The surface our binder covers is a stretch of β-strands and connecting loops on an avidin family protein from Roseobacteraceae, with hydrophobic side chains bordered by acidic residues and exposed backbone.

Here is the target: MRNLILAVALAATPAISETFEETAKGLGTSANEAMPISDSHVVLKTAGSYEMFEVSDGHPLKGASGPCFGSVEVMGADVSGGGVCVFDTATGDKAVMQWHAGGMGEDGALTGEWTVSGGTGKWTGASGGGTFSSLTDASTGKFVNTIEGAITIE

And here is the starting design, a 66-residue minibinder with three helices: MKELSEEDKEIMKEAIEVLKEYEKLKEEYGDDEEARKYAHKIFRELKKRMTKEGAKVLSVLELSIP

In silico complex, binder last:
């Protein structure tokens, strides 16, 4: 009479996430095309490739590269646009960002906002966003983008 | 839509012609370092003749010149 029941407790380990708030510098080459529509309306067919991110070791964008593309409209003094970036990261995972342009900085940079759409592996549940500014370095023909905000990786 | 000033509009017409010429040269001859540098040089001179707002708009357009 009375069976001994052995209860084995399974301890669930918490999922660990990490948030990175370091401002990144992104360097690359642009291949944008201007499509003038009228004296007050130009469409930029945007294309470019991030070649390097200046960030600390261990940052999720360290060693990442890949294309960004979309469009920007200049209508009078108004600037608007958007697109996506698809990065190959150093771990072999894909990271996907959306960007939206709507401003100009004091230095004449194109400015806007970006968000993490997701990706593969560690990027599947990733989140984040922030602001960017983008300038072309006329001496090299390369862009330099300043990327502010946060990325959370799980 | 926010309009540029009338003075900036006239300079914008010059900038657009530079963009058209640069894109045409790129289509016919491919990328050329001298054409690229010349386009940037002209944009720099045009921005000096514009209001601050107009110069910012030109800087956005200049993103099409690598």
């Amino acid at each position: 009479m009375r069976n001994l029941i052995l209860a084995v407790a399974l301890a669930a380990t918490p999922a660990i996430s990490e948030t990175f708030e370091e401002t990144a510098k992104g360097l690359g080459t642009s291949a944008n095309e201007a499509m003038p529509i009228s004296d007050s309306h130009v469409v930029l067919k945007t294309a470019g490739s991030y070649e390097m991110f200046e960030v600390s070791d261990g940052h999720p964008l360290k060693g990442a590269s890949g294309p960004c593309f979309g469009s920007v409209e200049v209508m009078g003094a108004d600037v608007s646009g958007g697109g996506v970036c698809v990065f190959d990261t150093a771990t072999g995972d894909k990271a996907v960002m959306q960007w939206h342009a709507g401003g100009m900085g004091e230095d004449g940079a194109l400015t806007g906002e970006w968000t993490v759409s997701g990706g593969t592996g560690k990027w599947t549940g990733a989140s984040g966003g922030g602001t960017f500014s983008s300038l072309t370095d006329a001496s090299t023909g390369k862009f330099v983008n300043t990327i502010e905000g946060a990325i959370t990786i799980e | 839509m926010k309009e540029l000033s009338e003075e900036d509009k006239e300079i914008m017409k010059e900038a657009i012609e530079v963009l058209k010429e640069y894109e045409k040269l790129k289509e016919e001859y491919g990328d050329d370092e001298e054409a690229r540098k010349y386009a940037h040089k002209i944009f720099r001179e045009l921005k000096k003749r514009m209001t601050k707002e107009g110069a910012k708009v030109l800087s956005v357009l200049e993103l099409s010149i690598p």

The binder's first helix lies along target Ala34, Pro36, Asp39 and Val42. Its third helix covers target Val42, Val74, Val79 and Met104, and its N-terminal loop rests against target Met75 to Asp78.

Every structure and outcome here is computed, and none is measured. We compare each variant with the incumbent, the best design so far. Substituted residues always belong to the binder, and the residues they touch belong to the target.

## Position 3

We begin with Glu3Val in the N-terminal loop, where the glutamate only grazes Ala77. Predicted affinity falls, so the starting design stays. Valine finds no lasting partner, while binder Met1 gains contact with Asp78 and binder Lys13 forms a salt bridge with Asp39. These contacts do not explain the decline.

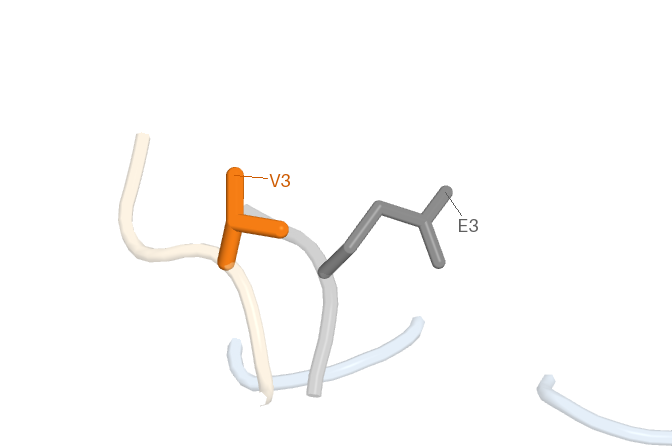
Glu3Val is shown with the old side chain gray and the new one orange; target residues, blue in these close-ups, are too distant to appear here. Here and below, any dashes link polar atoms that lie close in one sampled model; the text counts only contacts that most of the models share.

## Position 12

Met12Gln replaces a first-helix methionine that just brushes Asp39. The modelled interaction gets stronger, and this variant becomes the incumbent. Glutamine rests against Gly76 and hydrogen-bonds to its backbone, which probably explains the gain: an amide can satisfy exposed backbone as methionine cannot. Binder Lys13 also gains a salt bridge with Asp39, although binder Lys2 loses hold of Ala77.

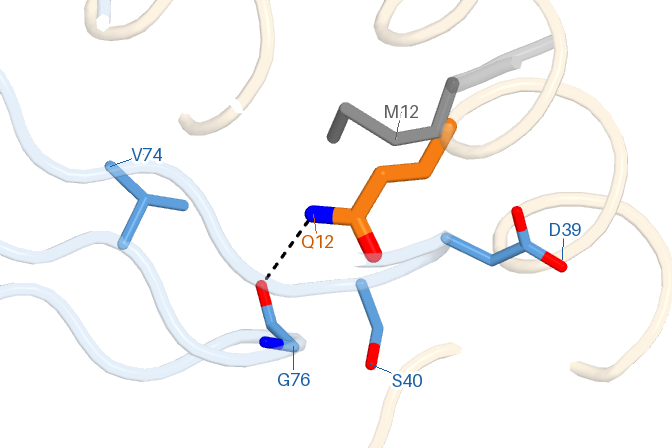
Met12Gln is shown with target Asp39, Ser40, Val74 and Gly76.

## Positions 13 and 66

Now consider Lys13Arg + Pro66Leu. The lysine pairs with Asp39, and the C-terminal proline lightly touches Ala138 and Ser139. Predicted binding is about the same, and neither substitution is kept. Arginine preserves the salt bridge, suggesting that either positive side chain serves. Leucine reaches Gly141, with no evident benefit.

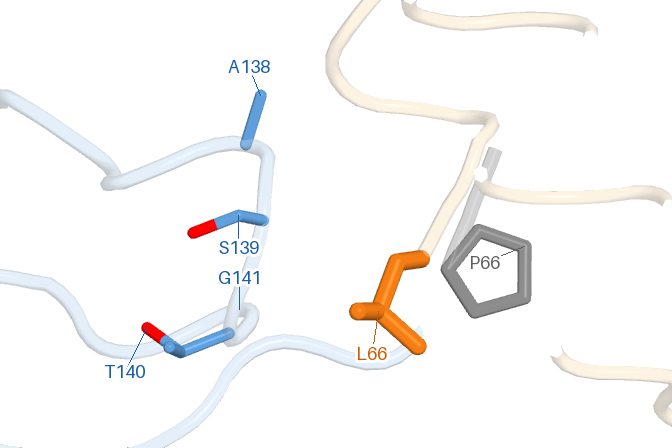
Pro66Leu is shown with target Ala138, Ser139, Thr140 and Gly141.

## Positions 61 and 66

In Leu61Ile + Pro66Gln, the third-helix leucine sits on Val42 and Val74, and the proline again skims Ala138 and Ser139. The modelled interface improves, and both substitutions carry forward. Isoleucine keeps the same hydrophobic partners. Glutamine hydrogen-bonds to Ser30 and to the backbone of Ala31 and Asn32. That polar anchoring is a plausible cause, but we cannot separate it from the change at position 61.

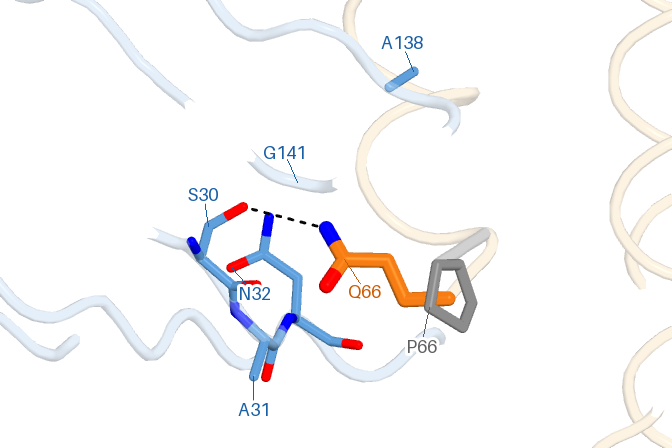
Pro66Gln is shown with target Ser30, Ala31, Asn32, Ala138 and Gly141.

## Positions 1 and 4

Met1Lys + Leu4Met alters the N-terminal loop, where Met1 touches Asp78 and Leu4 lies over Gly76 and Ala77. Predicted affinity holds level, so the incumbent stands. Lysine makes a salt bridge with Asp78, and methionine takes over leucine's contacts. A charge pair on a chain end may be too mobile and solvated to add much.

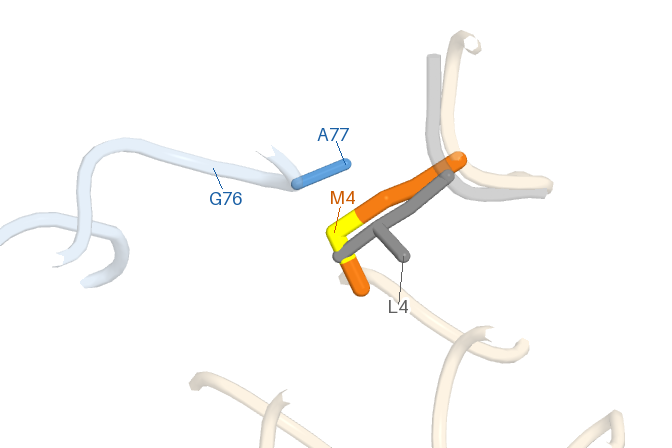
Leu4Met is shown with target Gly76 and Ala77.

## Positions 61 and 63

Ile61Val + Leu63Met takes us to the third helix. Ile61 rests on Val42 and Val74; Leu63 meets Thr136 and Ala138, and its backbone hydrogen-bonds to Asn32. The modelled interaction is essentially unchanged, and the pair is set aside. Valine still reaches both target valines, while methionine keeps the backbone bond and contacts Leu44 instead. Both sites seem to allow some hydrophobic variety.

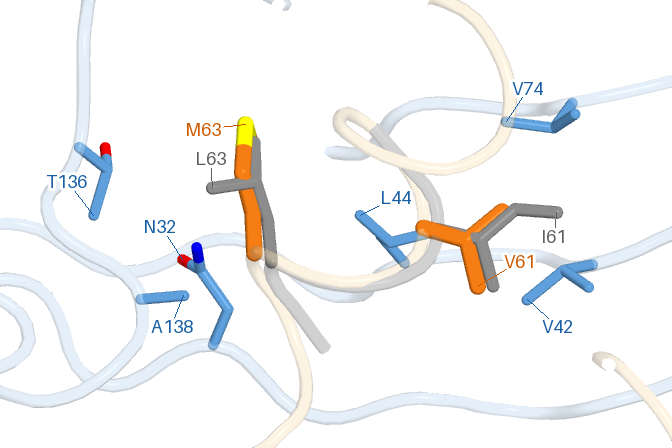
Leu63Met and Ile61Val are shown with target Asn32, Val42, Leu44, Val74, Thr136 and Ala138.

## Positions 23 and 57

Next comes Glu23Gln + Val57Ile. The first-helix glutamate touches Ala34, and the third-helix valine touches Ala77 and Met104. Predicted binding hardly moves, and we keep the incumbent. Glutamine hydrogen-bonds to the Ala34 backbone and contacts Pro36; isoleucine has valine's partners. A new hydrogen bond need not pay, perhaps because it merely replaces one to water.

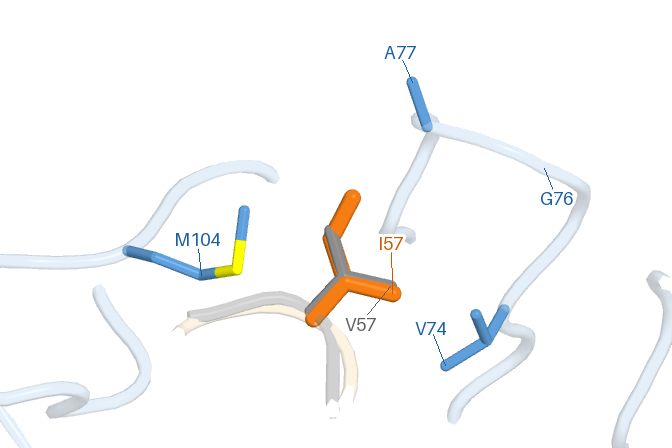
Val57Ile is shown with target Val74, Gly76, Ala77 and Met104.

## Position 3 again

Glu3Val returns, in a background where the glutamate has no stable target contact. This time predicted affinity is much the same, and the substitution is not retained. Valine only grazes Ala77. Far away, binder Gln66 loses its hydrogen bonds to the Ala31 and Asn32 backbone, a caution against giving those bonds too much weight.

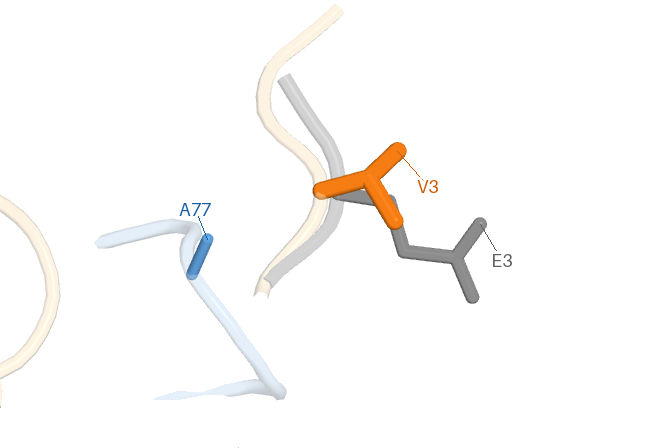
Glu3Val is shown with target Ala77.

## Positions 40 and 63

With His40Arg + Leu63Phe, we change a second-helix histidine that lies against Ala138 and Ser139 and hydrogen-bonds to the Ala138 backbone. Leu63 contacts Thr136 and Ala138, with its backbone bonded to Asn32. The modelled interface deteriorates, leaving the incumbent in place. Arginine keeps histidine's neighbours without the hydrogen bond. Phenylalanine lies on Leu135 and Thr136, the bond to Asn32 disappears, and binder Gln66 loses its bonds to Ser30 and Ala31. The ring may displace the helix end, though arginine could also be responsible.

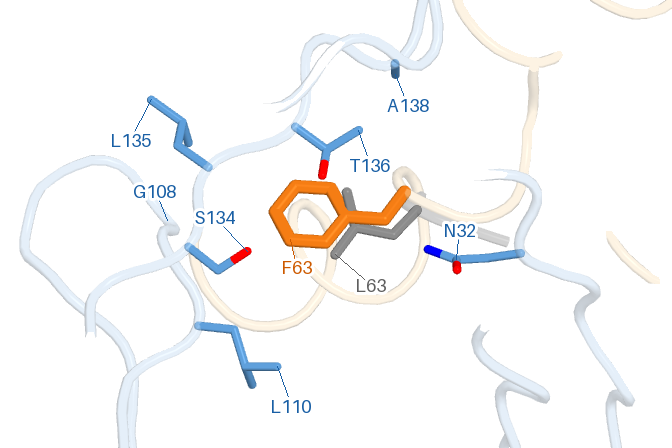
Leu63Phe is shown with target Asn32, Gly108, Leu110, Ser134, Leu135, Thr136 and Ala138.

## Positions 4 and 66

Leu4Phe + Gln66Tyr puts an aromatic ring near each terminus. Leu4 covers Gly76 and Ala77, and Gln66 hydrogen-bonds to Ser30, Ala31 and Asn32. Predicted binding is weaker, and both are discarded. Phenylalanine keeps leucine's partners, whereas tyrosine touches Ser30, Ala31 and Gly141 without hydrogen bonding. Losing the polar contacts may matter, but so may the extra bulk at either site.

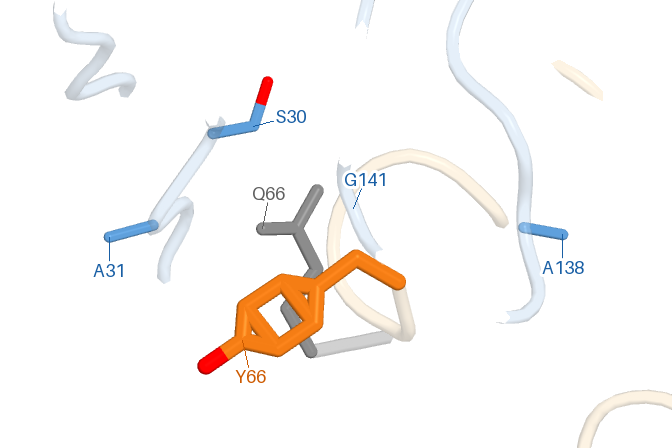
Gln66Tyr is shown with target Ser30, Ala31, Ala138 and Gly141, with the old binder laid onto the new pose.

## Positions 1 and 16

In Met1Thr + Ile16Thr, the methionine touches Asp78, and the first-helix isoleucine spans Ser38, Asp39, Ser40 and Val42. The modelled interaction gets weaker; the incumbent stays. Thr1 still meets Asp78. Thr16 hydrogen-bonds to the Asp39 backbone but gives up isoleucine's other partners, and binder Lys13 loses its salt bridge. The smaller, polar residue probably fills this site less well, although it was not changed alone.

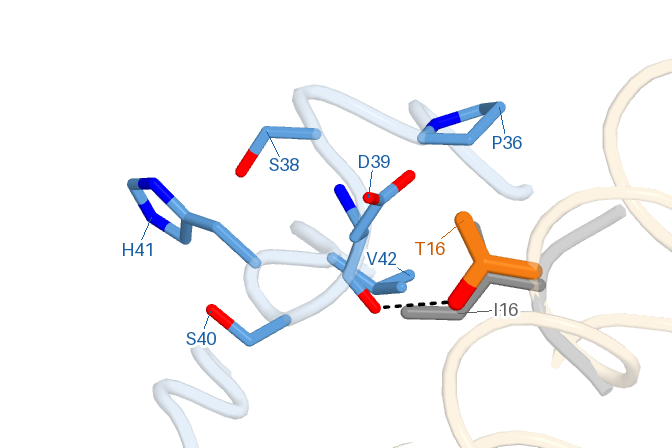
Ile16Thr is shown with target Pro36, Ser38, Asp39, Ser40, His41 and Val42.

## Positions 16 and 66

Ile16Thr + Gln66Leu changes that same isoleucine, lying across Ser38 to Ser40 and Val42, and the glutamine bonded to Ser30, Ala31 and Asn32. Predicted affinity falls, and neither is adopted. Thr16 again contacts only Asp39, and the binder's Lys13 salt bridge again breaks. Leucine keeps glutamine's neighbours but cannot hydrogen-bond through its side chain. The repeated pattern casts suspicion on Thr16 without clearing Leu66.

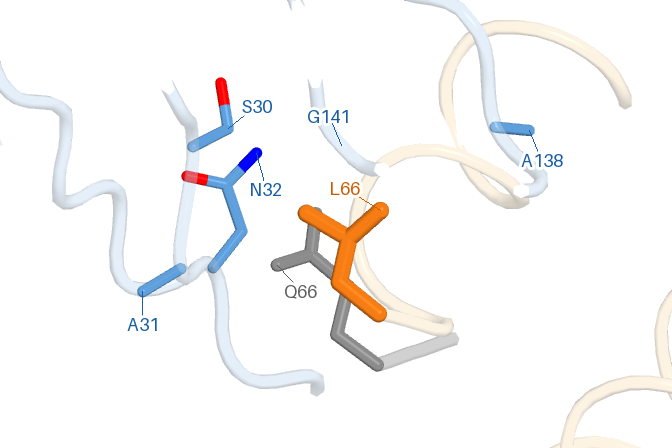
Gln66Leu is shown with target Ser30, Ala31, Asn32, Ala138 and Gly141.

## Positions 5 and 64

Ser5Pro + Ser64Gly replaces two serines. Ser5, in the N-terminal loop, has no regular target partner; Ser64, late in the third helix, touches Ala34 and Leu44. Predicted binding is stronger, giving us a new incumbent. Proline makes no lasting contact, and glycine only skims Asn32, Glu33, Ala34 and Leu44. However, binder Met1 regains Met75, and binder Lys2 recovers its backbone hydrogen bond with Ala77. Proline may steady the loop, or glycine may let the helix settle closer; the contacts cannot decide.

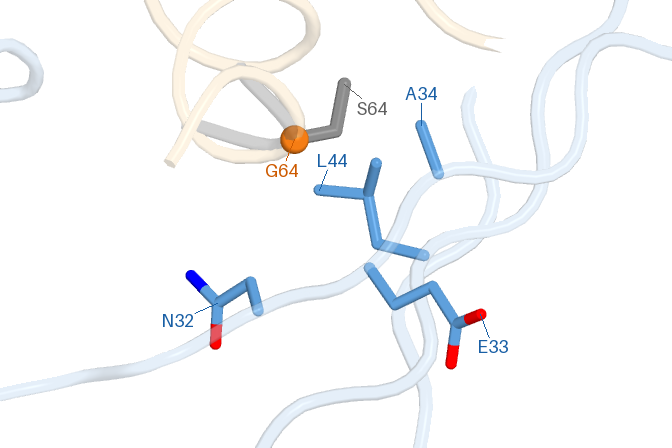
Ser64Gly is shown with target Asn32, Glu33, Ala34 and Leu44.

## Position 59

Ser59Asp changes a third-helix serine in faint contact with Gly108. The modelled interface neither improves nor deteriorates appreciably, so serine stays. Aspartate meets Gly108 more fully but gains no hydrogen bond or salt bridge, suggesting a tolerant, peripheral position.

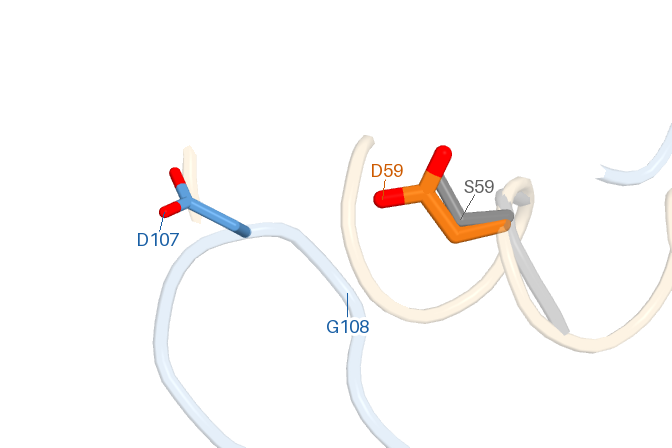
Ser59Asp is shown with target Asp107 and Gly108.

## Positions 4 and 19

Leu4Asn + Leu19His makes two leucines polar. Leu4 rests on Ala77, while Leu19, in the first helix, covers Ala34, Pro36 and Val42. Predicted affinity falls sharply, and the incumbent is retained. Asparagine has no stable contact, and histidine keeps Ala34 and Pro36 but loses Val42. Binder Met1 and Lys2 also let go of Met75 and Ala77, respectively. Lost hydrophobic packing is the likely cost, though we cannot divide it between the sites.

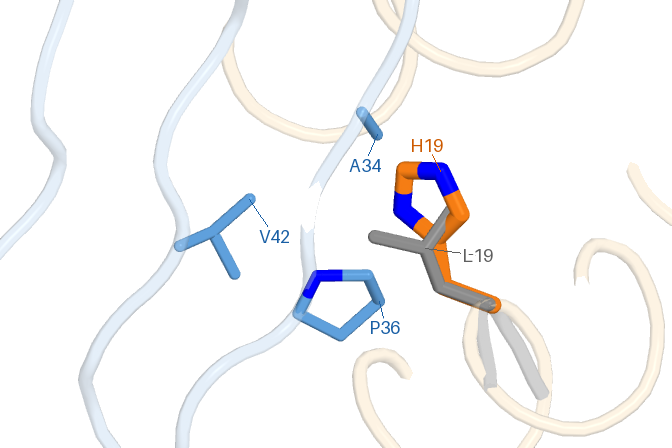
Leu19His is shown with target Ala34, Pro36 and Val42.

## Positions 1 and 23

In Met1Lys + Glu23Leu, the methionine lies against Met75 and Gly76, and the glutamate against Ala34. Predicted binding stays about level, and neither substitution is kept. Lysine merely brushes Asp78, while leucine touches Ala34 and Pro36. Both positions appear permissive, unless a gain and a loss cancel.

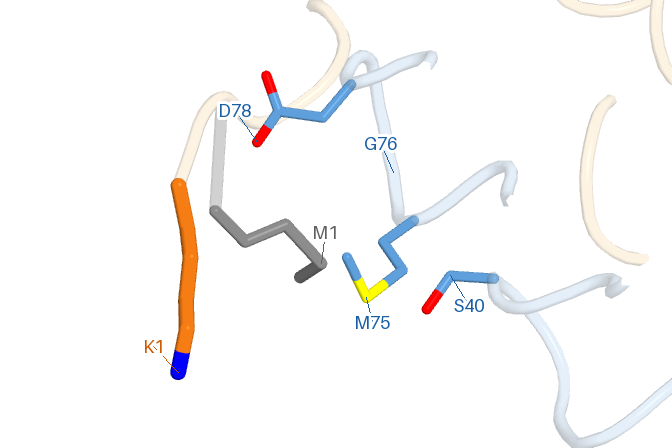
Met1Lys is shown with target Ser40, Met75, Gly76 and Asp78.

## What this target wants

The best design overall carries Ser5Pro + Met12Gln + Leu61Ile + Ser64Gly + Pro66Gln. Its predicted binding is far stronger than the starting design's, and its interface is modelled with confidence.

Its sequence is: MKELPEEDKEIQKEAIEVLKEYEKLKEEYGDDEEARKYAHKIFRELKKRMTKEGAKVLSVIELGIQ

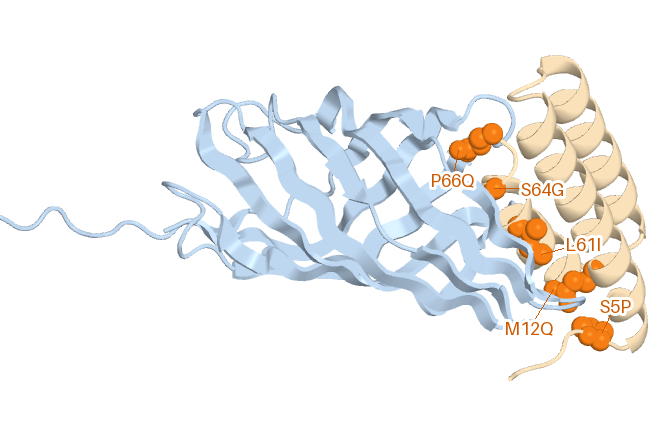
The final complex is shown with the target pale blue, the binder pale orange and the side chains that differ from the start as orange spheres.

The predictions favor aliphatic side chains over the target's hydrophobic patch. Binder Ile16, Leu19 and Ile61 converge on target Val42, while binder Val57 and Val60 meet Met104, and binder Leu4 covers Ala77.

Around that patch, they favor polar groups that reach target backbone. Binder Gln12, bonded to Gly76, has the clearest support, as the only gain from a lone substitution. Binder Gln66 beside Ser30 to Asn32, His40 beside Ala138 and a positive residue at position 13 facing Asp39 complete the rim. Binder Pro5 and Gly64 are favored as a pair, while positions 1, 23 and 59 seem more forgiving.

The changes to avoid come mostly from paired substitutions, so they remain inferences. The predictions disfavor polar replacements at binder positions 4, 16 and 19, aromatic rings at 4, 63 and 66, and trading away the hydrogen bonds of His40 or Gln66.